The starting design is a 115-residue nanobody modelled against putative 2'-deoxynucleoside 5'-phosphate N-hydrolase 1, where it lies across two helices and the C-terminal tail.

Target sequence: MKIYFAGSIRGGRADAALYLEIIEFLKTFGEVLTEHIGDPNLTSAGKDGITDRFIHDRDLEWLLSADVLIAEVTTTSMGVGYEIGRAVADGKKVLCLFRPETEKIPSAMISGCADLRFVNYETVAELKNIITRFLAENFDL

Starting binder: QLQLVESGGGLVQAGGSMRLSCAASRNADLIYMGWHRQAPGKQRELVAKIVLGVIVYADSVKGRFTISRDNTKNTVYLQMNSLKVEDTAVYYCAARIRGGFKFYWGQGTQVTVSS

Predicted structure:
Amino acid sequence: MKIYFAGSIRGGRADAALYLEIIEFLKTFGEVLTEHIGDPNLTSAGKDGITDRFIHDRDLEWLLSADVLIAEVTTTSMGVGYEIGRAVADGKKVLCLFRPETEKIPSAMISGCADLRFVNYETVAELKNIITRFLAENFDL
Amino acid sequence: QLQLVESGGGLVQAGGSMRLSCAASRNADLIYMGWHRQAPGKQRELVAKIVLGVIVYADSVKGRFTISRDNTKNTVYLQMNSLKVEDTAVYYCAARIRGGFKFYWGQGTQVTVSS
């Protein structure tokens, strides 16, 4: 099983640590595709001419090759929203995870979408249980 | 070389109960243990599974069957109540090790529900 993970790249250190923990947990179930892979001290943009077109085409190719999208949507990201929209249009199983303890309100375009599962969580333990249930209900694993 | 050993199958009258057991041959980090069944002329189908403590049932058995697991013995159980003739099948134990792709299958045990 191939799992695409999406999360805001601009959410700060706390989100980066959370995202890495989610990615490691997802590896329990299969191959994880995400732009959060690799050394956090390195960027995918570099002197080899990596462009917006290359990043878009690579990430979209990863997304479309995946069986499932798992998205952390607490921190607003146009990029994550785009990926969710493309995955839903492709008929993929999509799980969106939102942490409501903040003053943040999720976008109605995401939380109101009937073609995805939107779930609130407060702790990492809850998050792992939600992911496990979603995958177990939708895949043979 | 993980081996799964099922027990508890047999003949039972409709409306009756039966309990299946499946033991793993060694202590392994099993993220998945579950039961599938195959009726004559049909494809193998999920009955119930436990994935990292999360339980999933097939709709056809909800409320009648209960899956449970003893992690200390790497053993999974299937309590089957209110059995119907349609539950007649070979029941297979299945398991998966953390990070692995491979499903391990038992040899199967026959469950026959007579009217």

Numbering is sequential along each chain, with no antibody scheme. In the binder's CDR2, Val51, Leu52, Val54 and Val56 cover target Phe25, Phe29, Thr132, Arg133, Ala136 and Leu141. Binder Lys49 and Arg96 hydrogen-bond to the backbone near the target's C-terminus, while CDR1 and CDR3 meet at target Thr28. All structures and effects are computed, and none is confirmed by experiment.

The first step is I31L, at a CDR1 isoleucine resting against target Thr28. The swap seems to hurt predicted binding and is dropped. The variant cannot be placed reliably, so no contacts explain the cost of this small change in branching.

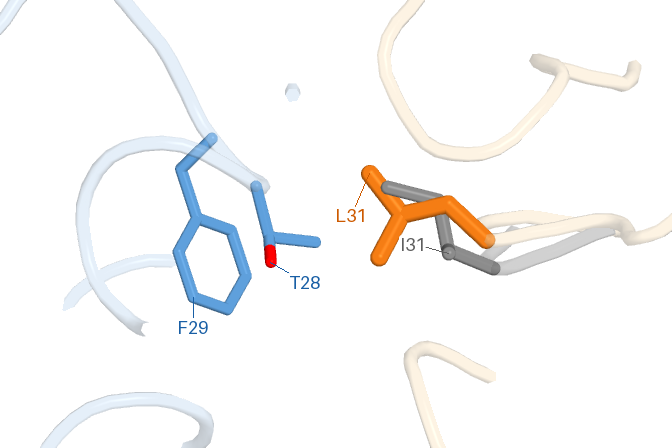
I31L beside target Thr28 and Phe29, with the old side chain gray, the new one orange and target residues blue. In every panel, a dashed line is a polar contact in that particular model; the text goes by what most predictions agree on, which may be fewer bonds.

G53D/R98I changes binder Gly53, which has no stable partner, and Arg98, which hydrogen-bonds to target Thr28. The pair appears to compromise modelled binding severely. No dependable pose emerges; the loss of arginine's hydrogen bond may contribute, but the two swaps cannot be separated.

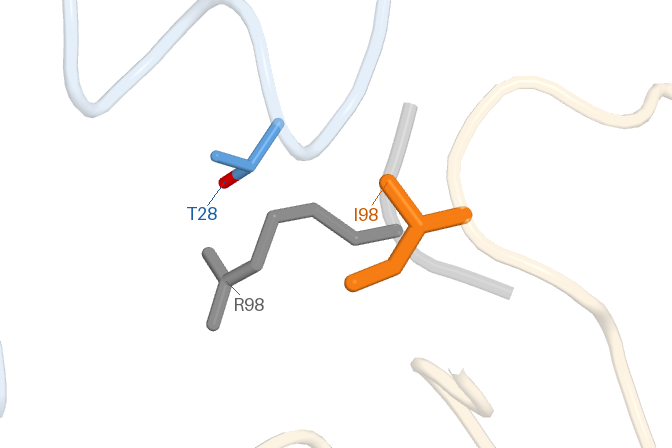
R98I beside target Thr28.

I31L/R98I alters both binder side chains that contact target Thr28. It amounts to a predicted downgrade, and the starting design remains the parent sequence. Placement is again uncertain, and R98I evidently does not rescue I31L in this background.

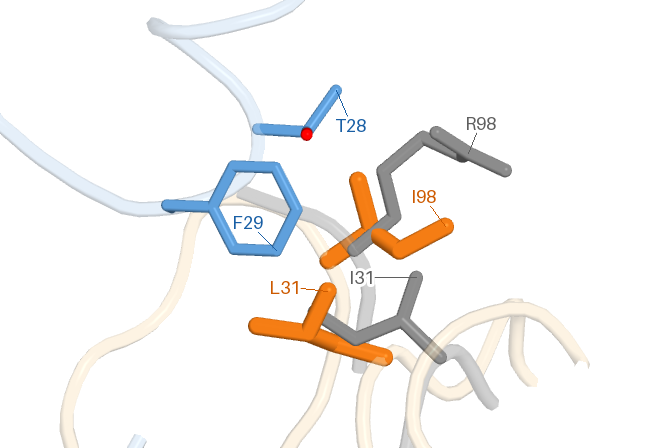
I31L/R98I with target Thr28 and Phe29.

G53D/F101E introduces acids at two binder positions, in CDR2 and CDR3, that lack persistent target contacts. The swaps are expected to make a stronger binder, and both are kept. Binder Asp53 hydrogen-bonds to target Asn129 and binder Glu101 to the backbone of target Met1, while binder Gly99 gains a backbone-to-backbone bond with target Thr28. These links may secure the edges of the hydrophobic patch, although neither swap can be credited alone.

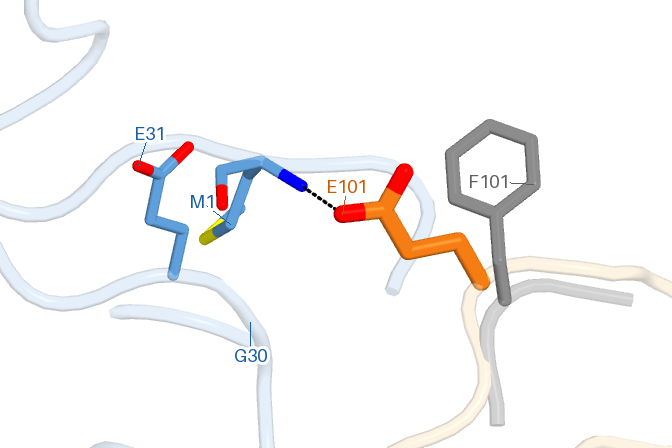
F101E with target Met1, Gly30 and Glu31.

D29P/I31L changes two CDR1 residues: Asp29, which makes no lasting contact, and Ile31, which leans on target Thr28. Relative to the parent sequence, predicted binding improves, and the pair is carried forward. Binder Leu31 now reaches target Phe29 as well as Thr28, although binder Arg98 loses its hydrogen bond to Thr28 and binder Phe103 its contact with target Asp140. The proline finds no partner but may stiffen the loop. Since I31L alone was unfavorable, its value seems to depend on the surrounding sequence.

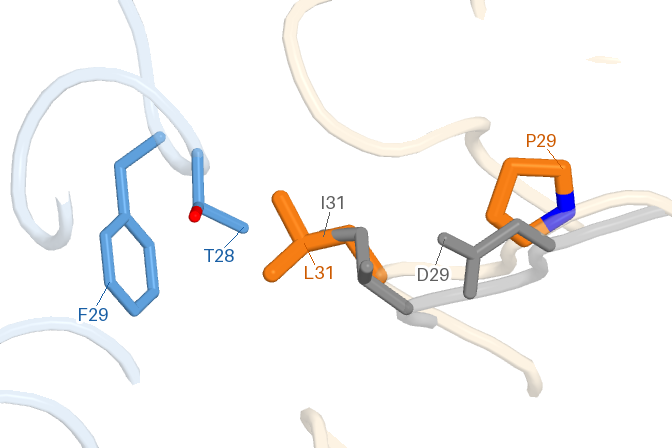
D29P/I31L with target Thr28 and Phe29.

D53G/R98I reverts binder Asp53, by now without a consistent contact, and replaces Arg98, which lies against target Thr28. The variant is predicted to bind less strongly than the parent sequence and is discarded. Gly53 has no stable partner, Ile98 only grazes Thr28, and binder Leu52 loses contact with target Thr132. One possibility is that a flexible glycine loosens the neighboring leucine.

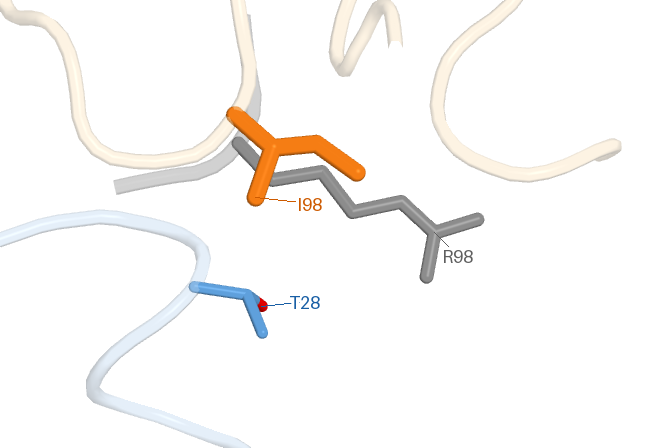
R98I next to target Thr28.

L31K puts a charge where the binder's leucine meets target Thr28 and Phe29. It seems to hurt computed binding badly, and leucine stays. No credible pose results, plausibly because lysine's amine is costly to desolvate at this largely nonpolar spot.

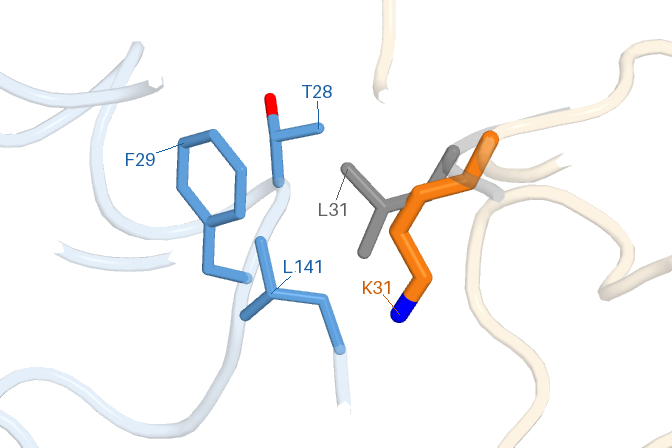
L31K with target Thr28, Phe29 and Leu141.

K49Y/F103I replaces binder Lys49, which touches target Ala136 and hydrogen-bonds to the backbone of Ala136 and Phe139, and binder Phe103, which contacts target Leu141. The step appears to weaken predicted binding greatly and is rejected. The complex is too uncertain to read, but tyrosine probably cannot bridge several carbonyls as lysine does, and isoleucine offers the tail less surface than phenylalanine.

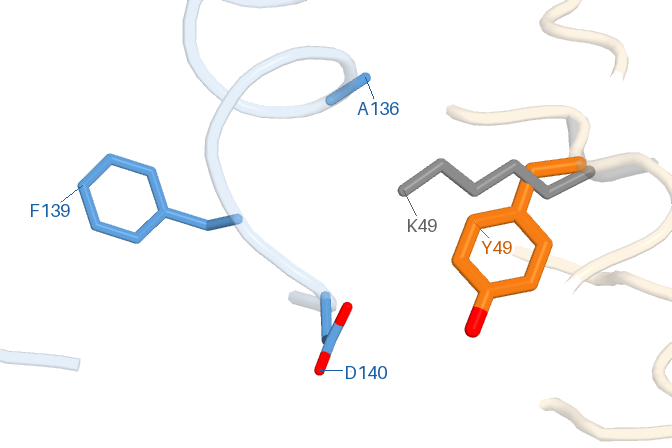
K49Y, laid onto the earlier design's pose, with target Ala136, Phe139 and Asp140.

V54Y/R96Y exchanges binder Val54, seated against target Thr132 and Arg133, and binder Arg96, which at this stage bonds to the backbone of target Phe29 and touches Leu141. This is a large downgrade in modelled binding, so neither swap is kept. With no trustworthy pose, crowding against the helix and loss of arginine's hydrogen-bond donors are only candidate explanations.

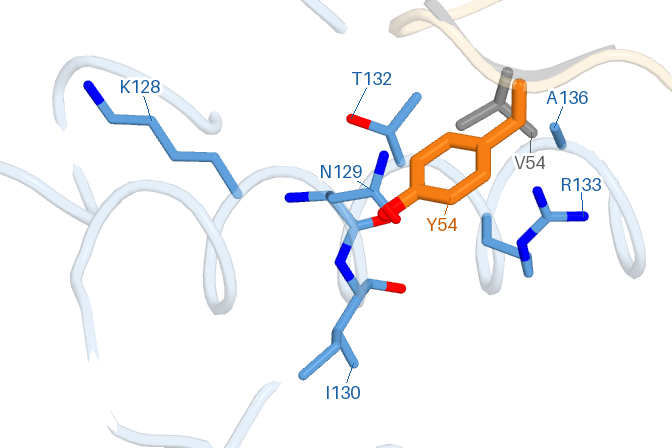
V54Y, laid onto the earlier design's pose, with target residues including Asn129, Thr132, Arg133 and Ala136.

L52D/I55E/E101W changes binder Leu52, which sits on target Phe25 and Thr132, and two peripheral binder residues: Ile55, brushing target Arg133, and Glu101, now just skimming target Met1 and Gly30. The swaps are expected to leave a much weaker binder and are dropped. The variant has no well-defined position. Burying a carboxylate against an aromatic ring is a likely penalty, though the other changes may contribute.

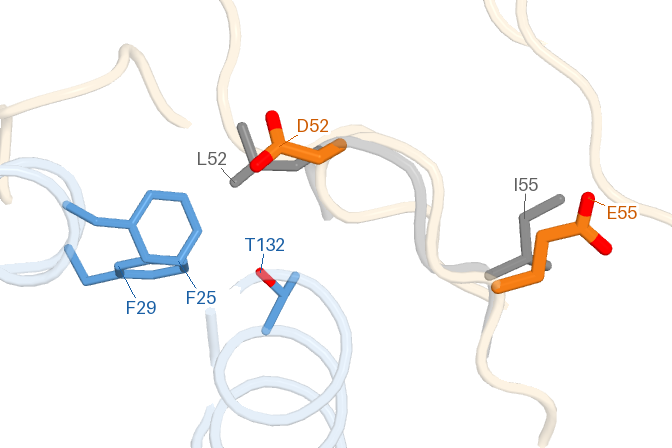
L52D and I55E with target Phe25, Phe29 and Thr132.

L52M/G99Y/E101Y revisits the same leucine and glutamate and also replaces binder Gly99, whose backbone pairs with that of target Thr28. Predicted binding deteriorates sharply, and the parent sequence stands. No reliable pose is found. Methionine preserves hydrophobicity, so suspicion falls partly on the tyrosines, which could distort the CDR3 turn, but no swap is isolated.

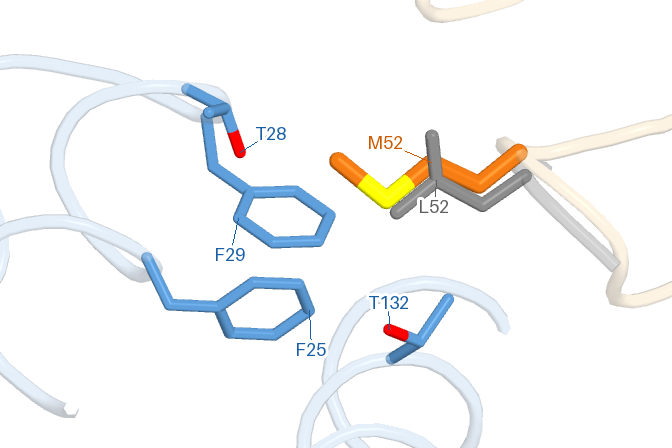
L52M with target Phe25, Thr28, Phe29 and Thr132.

E101K reverses the charge of the binder glutamate that lightly contacts target Met1 and Gly30. The variant is computed to bind less strongly than the parent sequence, so glutamate is retained. Lys101 makes no lasting contact. An acid may better suit the nearby N-terminus of the target, even without a firm hydrogen bond.

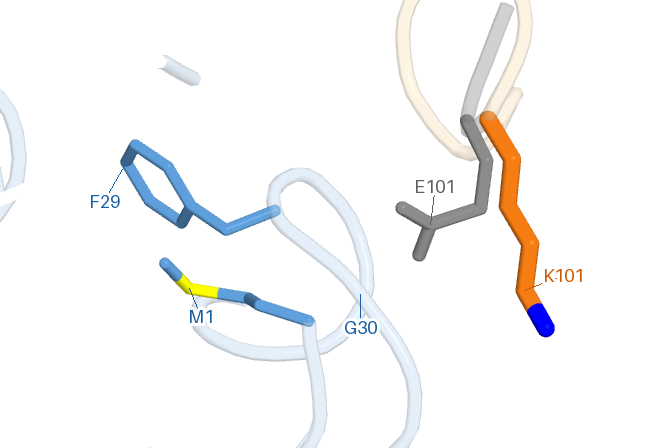
E101K with target Met1, Phe29 and Gly30.

V51M lengthens the binder side chain nestled among target Thr132, Ala136 and Leu141. It seems to hurt predicted binding greatly and is not adopted. Met51 keeps those neighbors and adds target Phe29, so the contacts alone do not explain the loss. The site may fit a compact, branched valine and hold a longer, flexible chain only with strain.

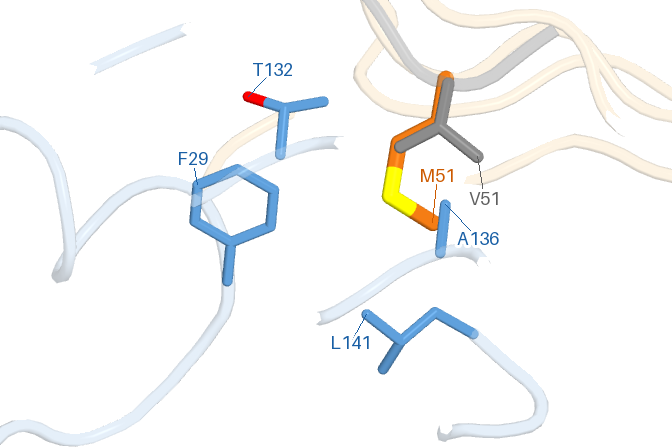
V51M with target Phe29, Thr132, Ala136 and Leu141.

Y32G removes a CDR1 ring that makes only glancing contact with target Asp140 and Leu141. The swap appears to boost modelled binding and joins the parent sequence. Gly32 has no stable contact itself, but binder Arg96 gains a hydrogen bond to the backbone of target Asp140, and binder Phe103 settles against that residue. Meanwhile, binder Arg98 eases away from target Thr28. Removing the ring probably gives CDR3 room to close on the tail.

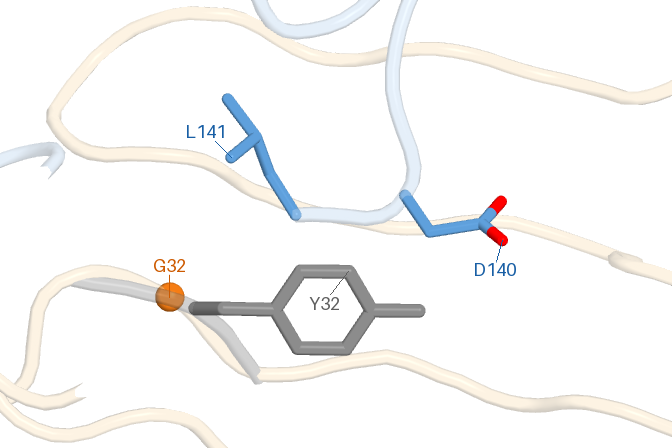
Y32G with target Asp140 and Leu141.

L31P/R98L/F103R changes binder Leu31, which contacts target Phe29; Arg98, which just reaches target Thr28; and Phe103, which lies on target Asp140 and Leu141. The combination is a major predicted downgrade and is set aside. Binder Arg103 forms a salt bridge with Asp140 and hydrogen-bonds to the tail's backbone, binder Lys49 gains a bond to the Leu141 backbone, and Leu98 rests on Thr28. However, Pro31 leaves the target, and binder Gly99 loses its backbone bond to Thr28. Those losses seem to outweigh the gains at the tail.

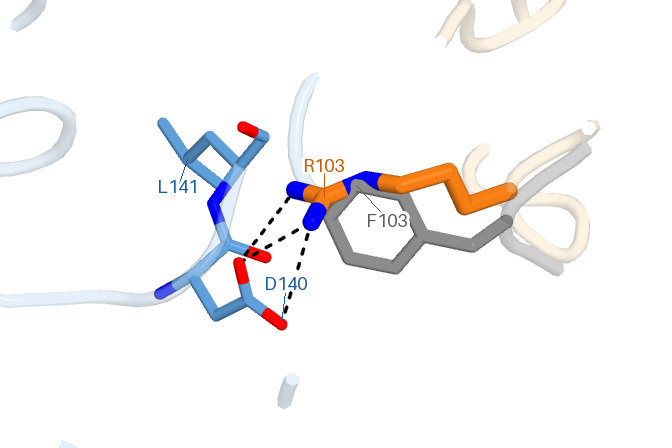
F103R with target Asp140 and Leu141.

G32S/R98I/K102P alters binder Gly32 and Lys102, neither in regular contact with the target, and Arg98, at the fringe of target Thr28. The swaps are expected to yield a stronger binder, and all are kept. Ile98 fits against Thr28, Ser32 brushes target Leu141, and binder Lys49 adds a hydrogen bond to the Leu141 backbone. Pro102 has no steady partner but may preorganize CDR3. Because R98I also featured in unfavorable steps, any benefit from it probably depends on its surroundings.

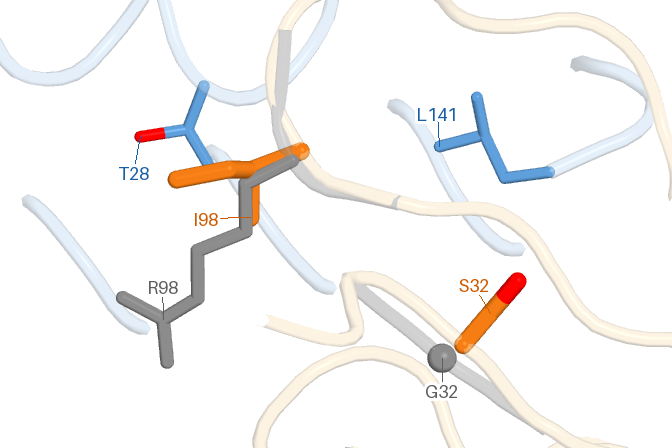
G32S and R98I with target Thr28 and Leu141.

V51H/I98Y/G100I enlarges three binder residues: Val51, among target Thr132, Ala136 and Leu141; Ile98, on target Thr28; and Gly100, which skims target Thr28, Phe29 and Gly30. The variant is predicted to bind far less strongly than the parent sequence and is rejected. The binder shifts, with His51 moving onto target Phe25, Thr28 and Phe29 and hydrogen-bonding to Thr28, while Tyr98 and Ile100 find no stable partners. Despite new contacts elsewhere, binder Leu31 loses target Phe29 and binder Lys49 loses target Ala136. The added bulk probably does not fit the earlier arrangement.

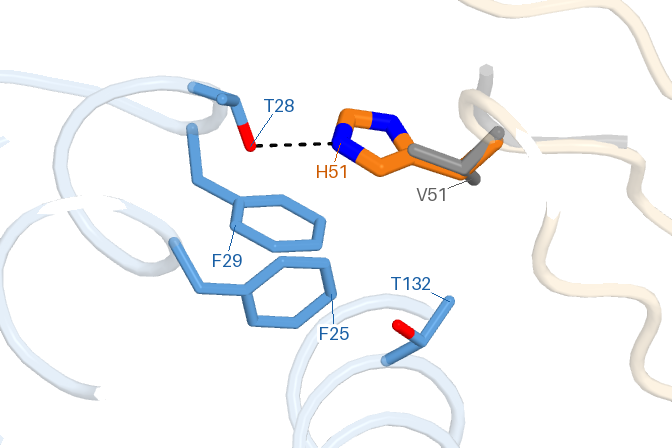
V51H, with the old binder laid onto the new pose, beside target Phe25, Thr28, Phe29 and Thr132.

The best design is the one produced by G32S/R98I/K102P. It differs from the start by D29P/I31L/Y32S/G53D/R98I/F101E/K102P, has a confidently modelled interface and is predicted to bind far better.

Final binder: QLQLVESGGGLVQAGGSMRLSCAASRNAPLLSMGWHRQAPGKQRELVAKIVLDVIVYADSVKGRFTISRDNTKNTVYLQMNSLKVEDTAVYYCAARIIGGEPFYWGQGTQVTVSS

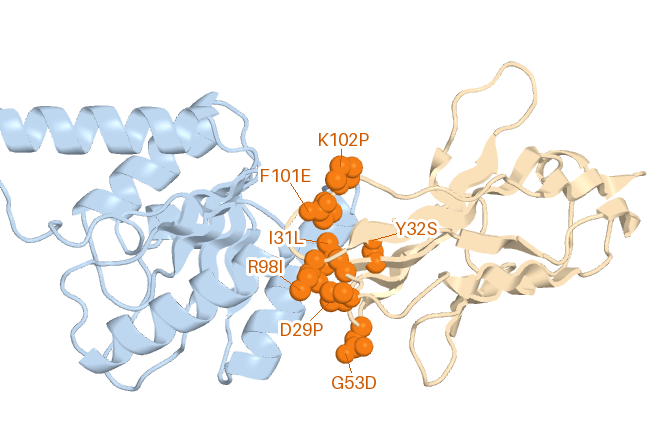
The final complex, with the target pale blue, the binder pale orange and side chains that differ from the start shown as orange spheres.

Against this target, the predictions favor a compact aliphatic core. Binder Val51 fits among target Thr132, Ala136 and Leu141, binder Leu52 covers target Phe25, Phe29 and Thr132, and binder Val54 and Val56 line the target's last helix. Alongside, binder Leu31 and Ile98 meet target Phe29 and Thr28 respectively, though both are favored only in combination with other swaps.

The favored polar anchors address the target's backbone. Binder Lys49 bonds to target Ala136, Phe139 and Leu141, binder Arg96 to target Asp140, and binder Gly99 to target Thr28. The target's tail is best accommodated with aromatic Phe103 on the binder and a small residue at binder position 32. Glutamate is preferred to lysine at binder position 101, while the binder's Asp53, Pro29 and Pro102 may help through loop shape.

The predictions disfavor larger side chains at binder position 51 and lysine at 31. Combined swaps also suggest avoiding charge at 52, bulk at 54, 99 and 100, and tyrosine in place of the basic anchors. Extra contacts, even a salt bridge, do not ensure better predicted binding when the core fit or backbone pairing is disturbed.